Editing a minibinder against a peptidoglycan binding-like domain

The target was a peptidoglycan binding-like domain-containing protein from Rhizobiaceae, possibly just one domain of it. Its site combined an alanine-rich helix with neighbouring loops.

Target sequence: MDSSTYRERAGVLDGPDTRTAYLQRLLTRGRYAIGPIDGIVGKKTRAGIRAFQLASSLDQTGEFDAPTVARLRSIFEAKAAA

Starting binder, 72 residues in three helices: DDDEAENLIIAGKELLRQAKSGGPTKKQRKSLLKLLKAIISVLKNDPKDEISPENKEKLSSIAKEIKSILKQ

All structures and outcomes here were computed, and none was confirmed by experiment. Each candidate was made from the current lead, the best design so far, and compared with it. Residues belong to the binder unless labelled as the target's.

The first candidate, A11G/L15I, changed helix 1, where A11 rested on target A51 and L15 on target L54 and A55. Owing to these edits, the modelled complex weakened greatly. G11 only grazed the target, I15 lost target L54, and Q18 lost its hydrogen bond to the backbone of target A55. Removing a methyl group and moving a branch point probably loosened the hydrophobic fit.

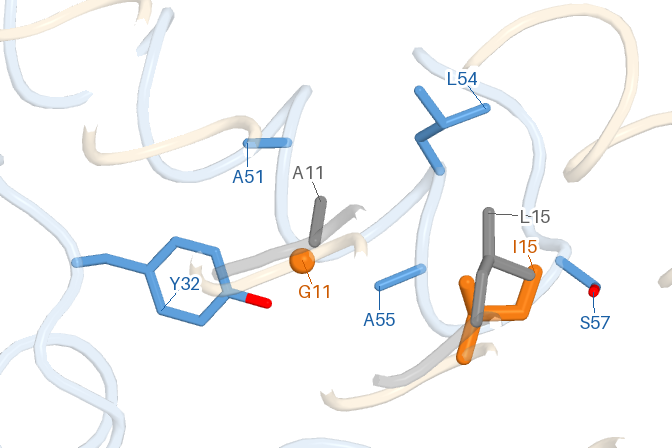
A11G/L15I near target A51, L54 and A55, with old side chains gray, new ones orange and target residues blue. Each close-up shows one of several predicted models, with close polar atoms joined by dashes; a bond that most other predictions lack is treated as absent in the text.

In D3Y/N7D/K27R, the original D3 formed a salt bridge with target K44, N7 hydrogen-bonded to the backbone of target A33, and K27 touched target S57. As a result of the edits, much predicted affinity was lost. The binder could not be placed reliably. Tyrosine lacks aspartate's charge, and aspartate lacks asparagine's hydrogen-bond donor, either of which may have mattered.

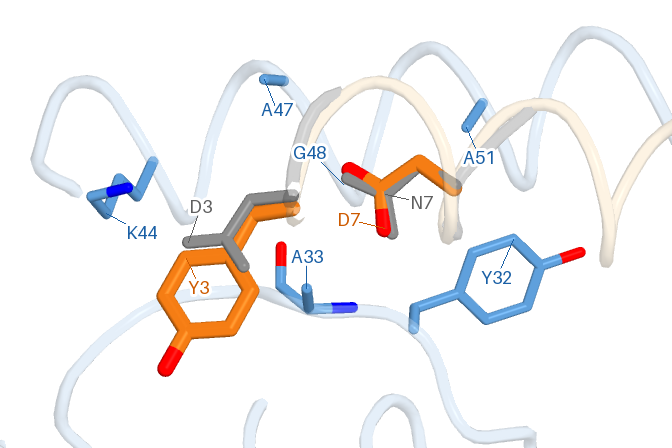
N7D/D3Y laid onto the earlier pose, near target A33 and K44.

D2N/K37Q neutralized two residues that had no steady target contact. With these edits, the modelled complex seemed about as tightly bound, and the lead stayed. Both new amides also remained off the interface, which probably explains the small difference.

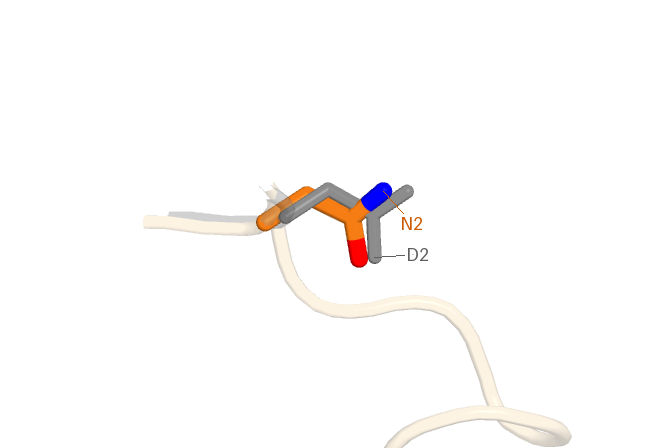
D2N, with no target residue close enough to draw.

N7T/I10M/K27H/Q28H altered N7 at target A33, I10 against target R31 and Y32, and two residues beside target S57. According to the prediction, the edits made the binder far worse at holding the target. No dependable pose emerged. Threonine may be too short to reproduce the N7 hydrogen bond, though no edit could be singled out.

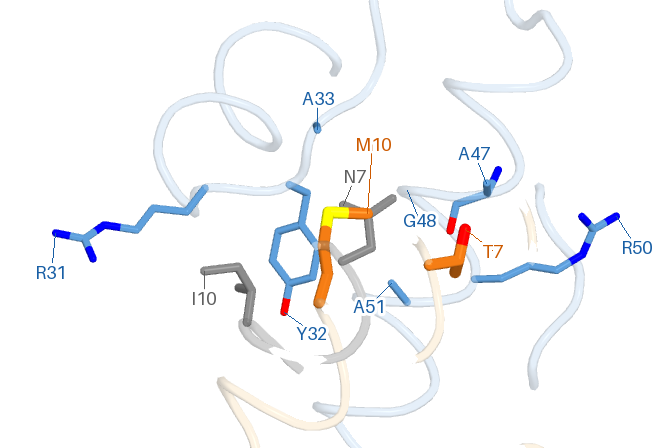
N7T/I10M near target R31, Y32 and A33.

Of the residues changed by I9V/I10A/K37Q/L59M, only I10 had steady contacts, with target R31 and Y32. The effect on predicted binding was roughly neutral, and the edits were dropped. A10 still met target Y32, while S31 gained a hydrogen bond to the backbone of target L54. A bulky side chain at position 10 thus appeared dispensable in this combination.

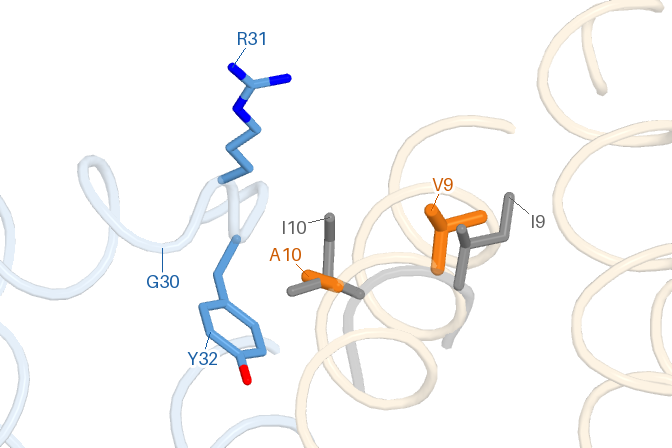
I10A/I9V beside target G30, R31 and Y32.

E6T/D49G/L59M/K71A replaced four residues that lacked steady contact with the target. Owing to these edits, the modelled complex strengthened, and this candidate became the current lead. T6 now lay against target A33, while the other three stayed off the interface. Threonine's methyl group plausibly suits that small hydrophobic neighbour, but its contribution was not isolated.

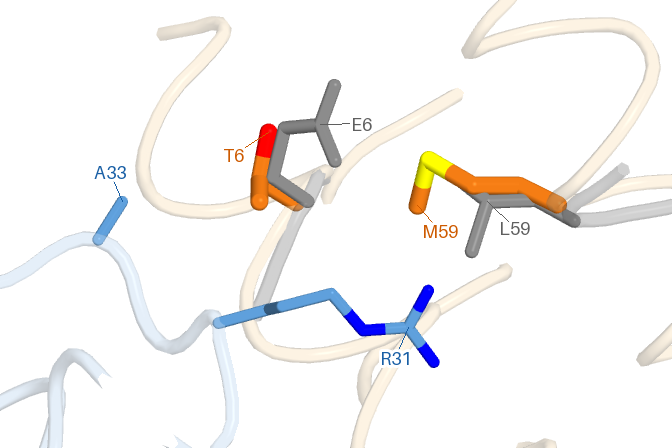
E6T/L59M, with target R31 and A33.

A11E/L15R changed the pair covering target A51, L54 and A55. As a result, computed affinity fell sharply. The binder's position became uncertain, probably because burying charges against alanine and leucine strips them of water without supplying a polar partner.

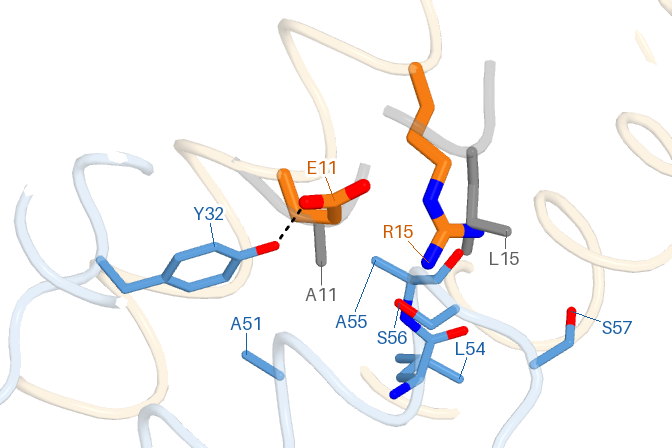
L15R/A11E near target A51, L54 and A55.

T6E/N7F/L15W/K27S replaced T6 and N7 at target A33, L15 at target L54 and A55, and K27, which in this lead hydrogen-bonded to the backbone of target S57. With these edits, the predicted complex seemed far more loosely bound. It had no trustworthy pose. The aromatic rings may have crowded the interface, and a phenylalanine side chain cannot supply the N7 hydrogen bond.

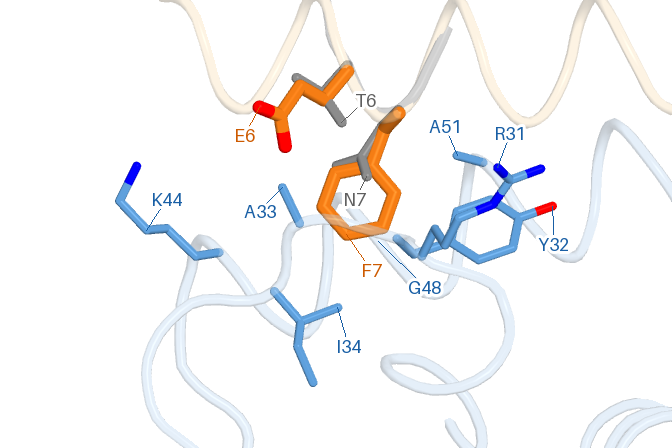
N7F/T6E laid onto the earlier pose, near target Y32, A33 and A51.

I10S/L35F changed I10, against target R31 and Y32, and L35, against target L54. According to the prediction, the pair made the binder worse at holding the target. S10 hydrogen-bonded to the backbone of target R31 and still touched target Y32, while F35 stayed on target L54. Perhaps the new bond could not repay poorer hydrophobic packing.

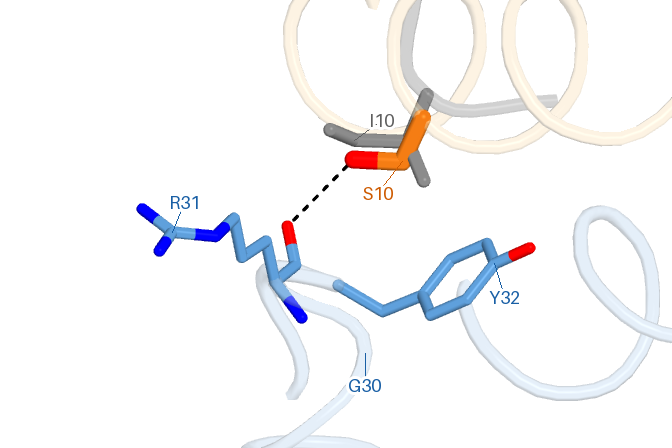
I10S beside target G30, R31 and Y32.

N7Q/A11G/E14K/L35K altered residues touching target A33, A51, A55 and L54, respectively. The effect on predicted binding was strongly negative. No reliable arrangement was found, so the cause remained open. A longer amide at position 7, a gap at 11 and a charge facing target L54 were all plausible liabilities.

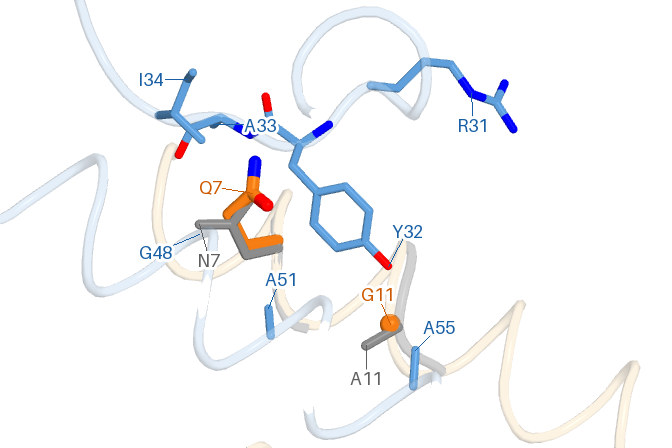
N7Q/A11G laid onto the earlier pose, near target A33, A51 and A55.

A11V/K27L/S31I enlarged the residue on target A51 and replaced both hydrogen-bond partners of target S57. Owing to these edits, the computed complex weakened. V11 reached target A51, L54 and A55, I31 met target L54 and S57, and L27 only brushed target S57. K34 and L35 lost target L54, although K34 gained a hydrogen bond to target Q60. The added bulk may have displaced useful packing while sacrificing polar contacts.

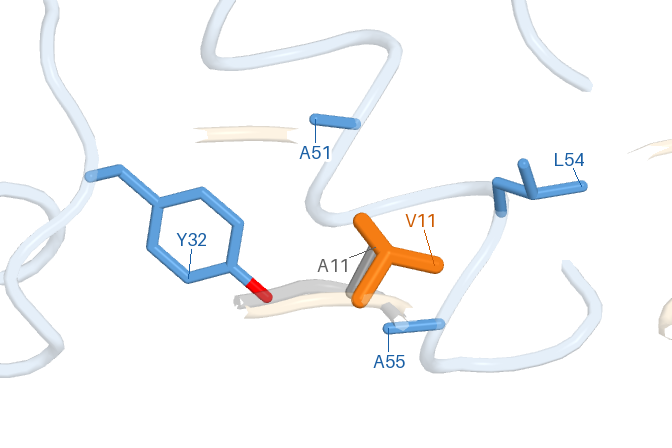
A11V among target Y32, A51, L54 and A55.

D3T/E14D/Q18M edited the salt-bridge partner of target K44 and two residues on target A55. As a result, predicted affinity was neither clearly gained nor lost, and the lead was retained. T3 and M18 made only glancing contacts, but D14 hydrogen-bonded to target Y32 and S31 to the backbone of target L54. Either these bonds compensated, or the D3 salt bridge and Q18 hydrogen bond had contributed little.

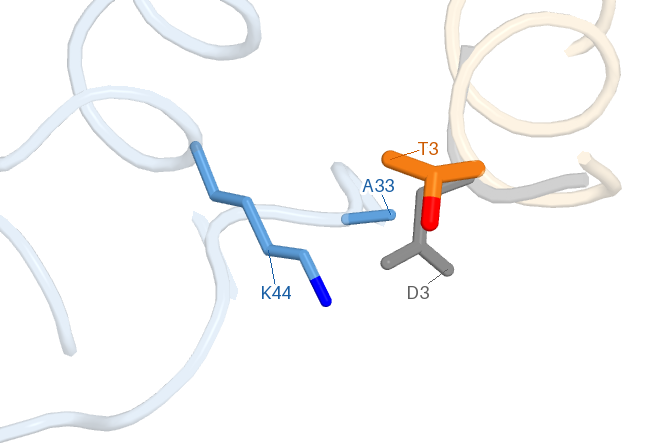
D3T near target A33 and K44.

G23E/A38L changed a loop residue and a helix 2 residue, neither in steady contact with the target. With these edits, the modelled complex seemed about as tightly bound, so they were not kept. E23 stayed off the interface and L38 merely skimmed target L54, probably burying too little surface to matter.

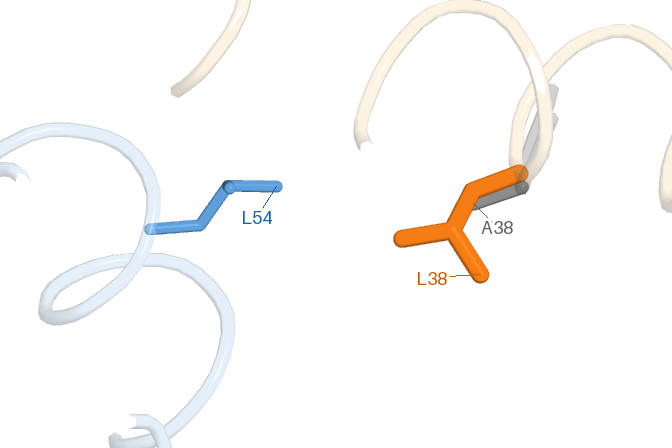
A38L beside target L54.

D2N/I66V involved positions in helices 1 and 3 with no steady target contact. According to the prediction, the edits made the binder better at holding the target, and this became the current lead. Neither new residue engaged the target, so contacts did not explain the gain. D2N had appeared in a neutral candidate, but on a different background, so I66V could not take sole credit.

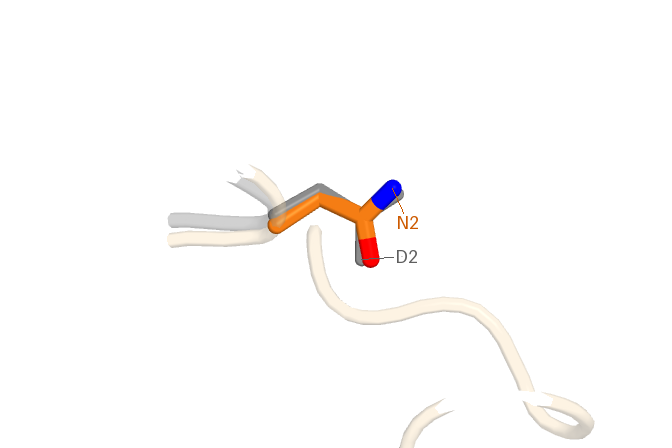
D2N, with no target residue within drawing distance.

D1S/A5G/A38K also replaced residues outside the steady interface. The effect on predicted binding was positive, and all three edits passed into the current lead. Again, no new contact accounted for it. An indirect effect of charge or helix flexibility was possible.

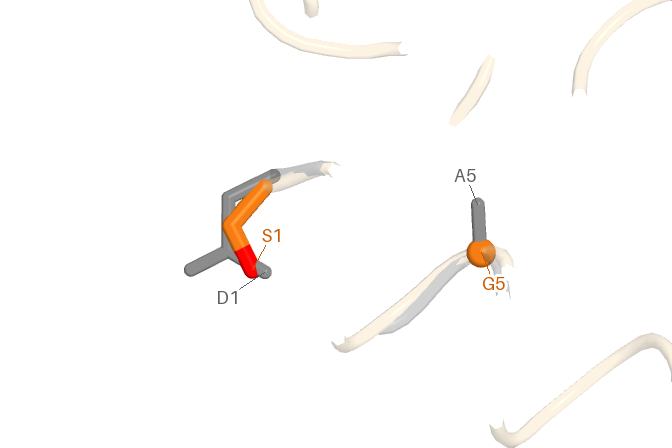
D1S/A5G, with no target residue near enough to show.

L15F/Q18E/K27R/L35F replaced both leucines on target L54, along with the residues bonded to the backbones of target A55 and S57. Owing to these edits, the modelled complex weakened greatly. Both phenylalanines touched target L54, and E18 formed a salt bridge with target R71. However, both backbone hydrogen bonds disappeared, A11 lost a contact with target A55, and K34 left target L54. The rings may have propped the surfaces apart.

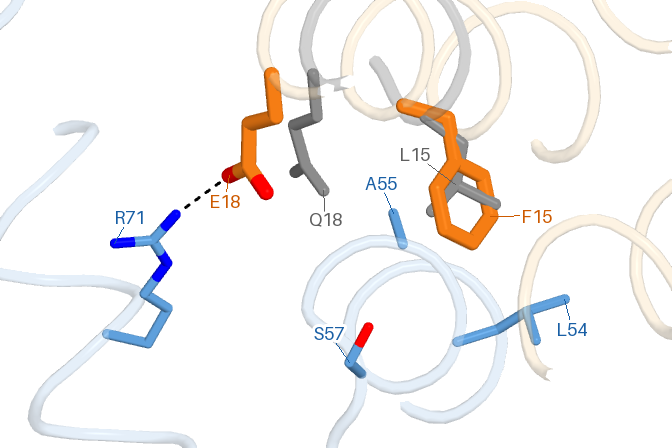
L15F/Q18E near target L54, A55 and R71.

N7V/L35V changed the residue bonded to the backbone of target A33 and shortened one on target L54. As a result, predicted affinity was lost to a clear degree, and the lead stayed. The binder shifted: V7 met target A47, R50 and A51, V35 kept target L54, and D3 and T6 left target A33. Despite new contacts, including a salt bridge from D3 to target K43, this suggested that N7 had helped hold a better alignment.

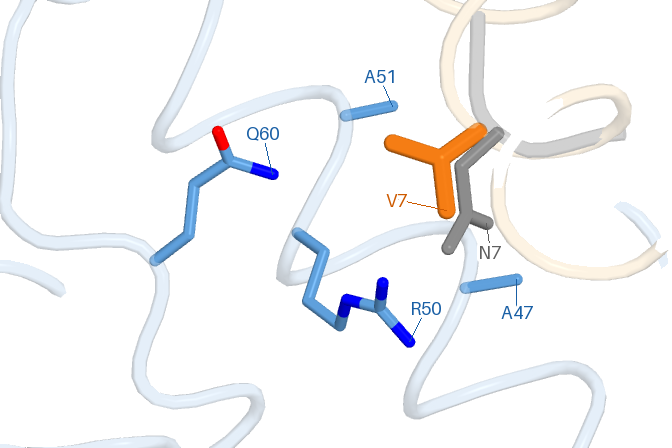
N7V near target A47, R50 and A51, with the old binder laid onto the new pose.

The best design overall therefore carried D1S/D2N/A5G/E6T/A38K/D49G/L59M/I66V/K71A. It was predicted to bind far better than the start, with a confidently modelled interface.

Final sequence: SNDEGTNLIIAGKELLRQAKSGGPTKKQRKSLLKLLKKIISVLKNDPKGEISPENKEKMSSIAKEVKSILAQ

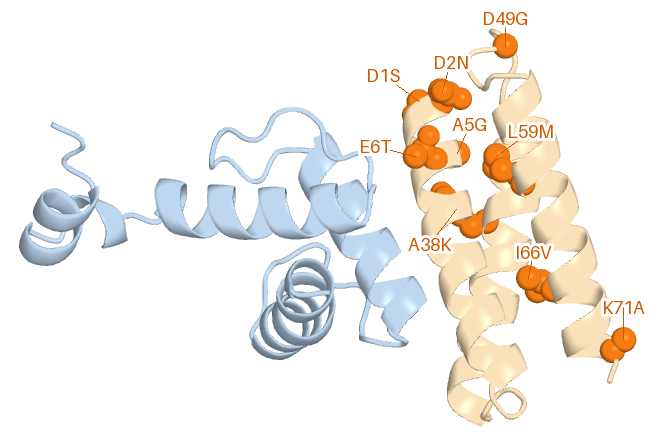
The whole final complex, with the target pale blue, the binder pale orange and side chains that differ from the start as orange spheres.

For this target, the predictions favor a close hydrophobic fit over target A51, L54 and A55, supplied by a small alanine at binder position 11 and leucines at 15 and 35. On either side they favor hydrogen bonds, from N7 to the backbone of target A33 and from K27 and S31 to target S57. Every candidate that edited any of these six positions fared worse, although none was edited alone. Positions 3, 10, 14 and 18 tolerated some change, and the gains came with threonine at 6 and edits away from the interface. The predictions favor keeping the central contacts and refining around them, while avoiding replacement of N7, glycine or extra bulk at 11, and charged or aromatic side chains at 15 and 35.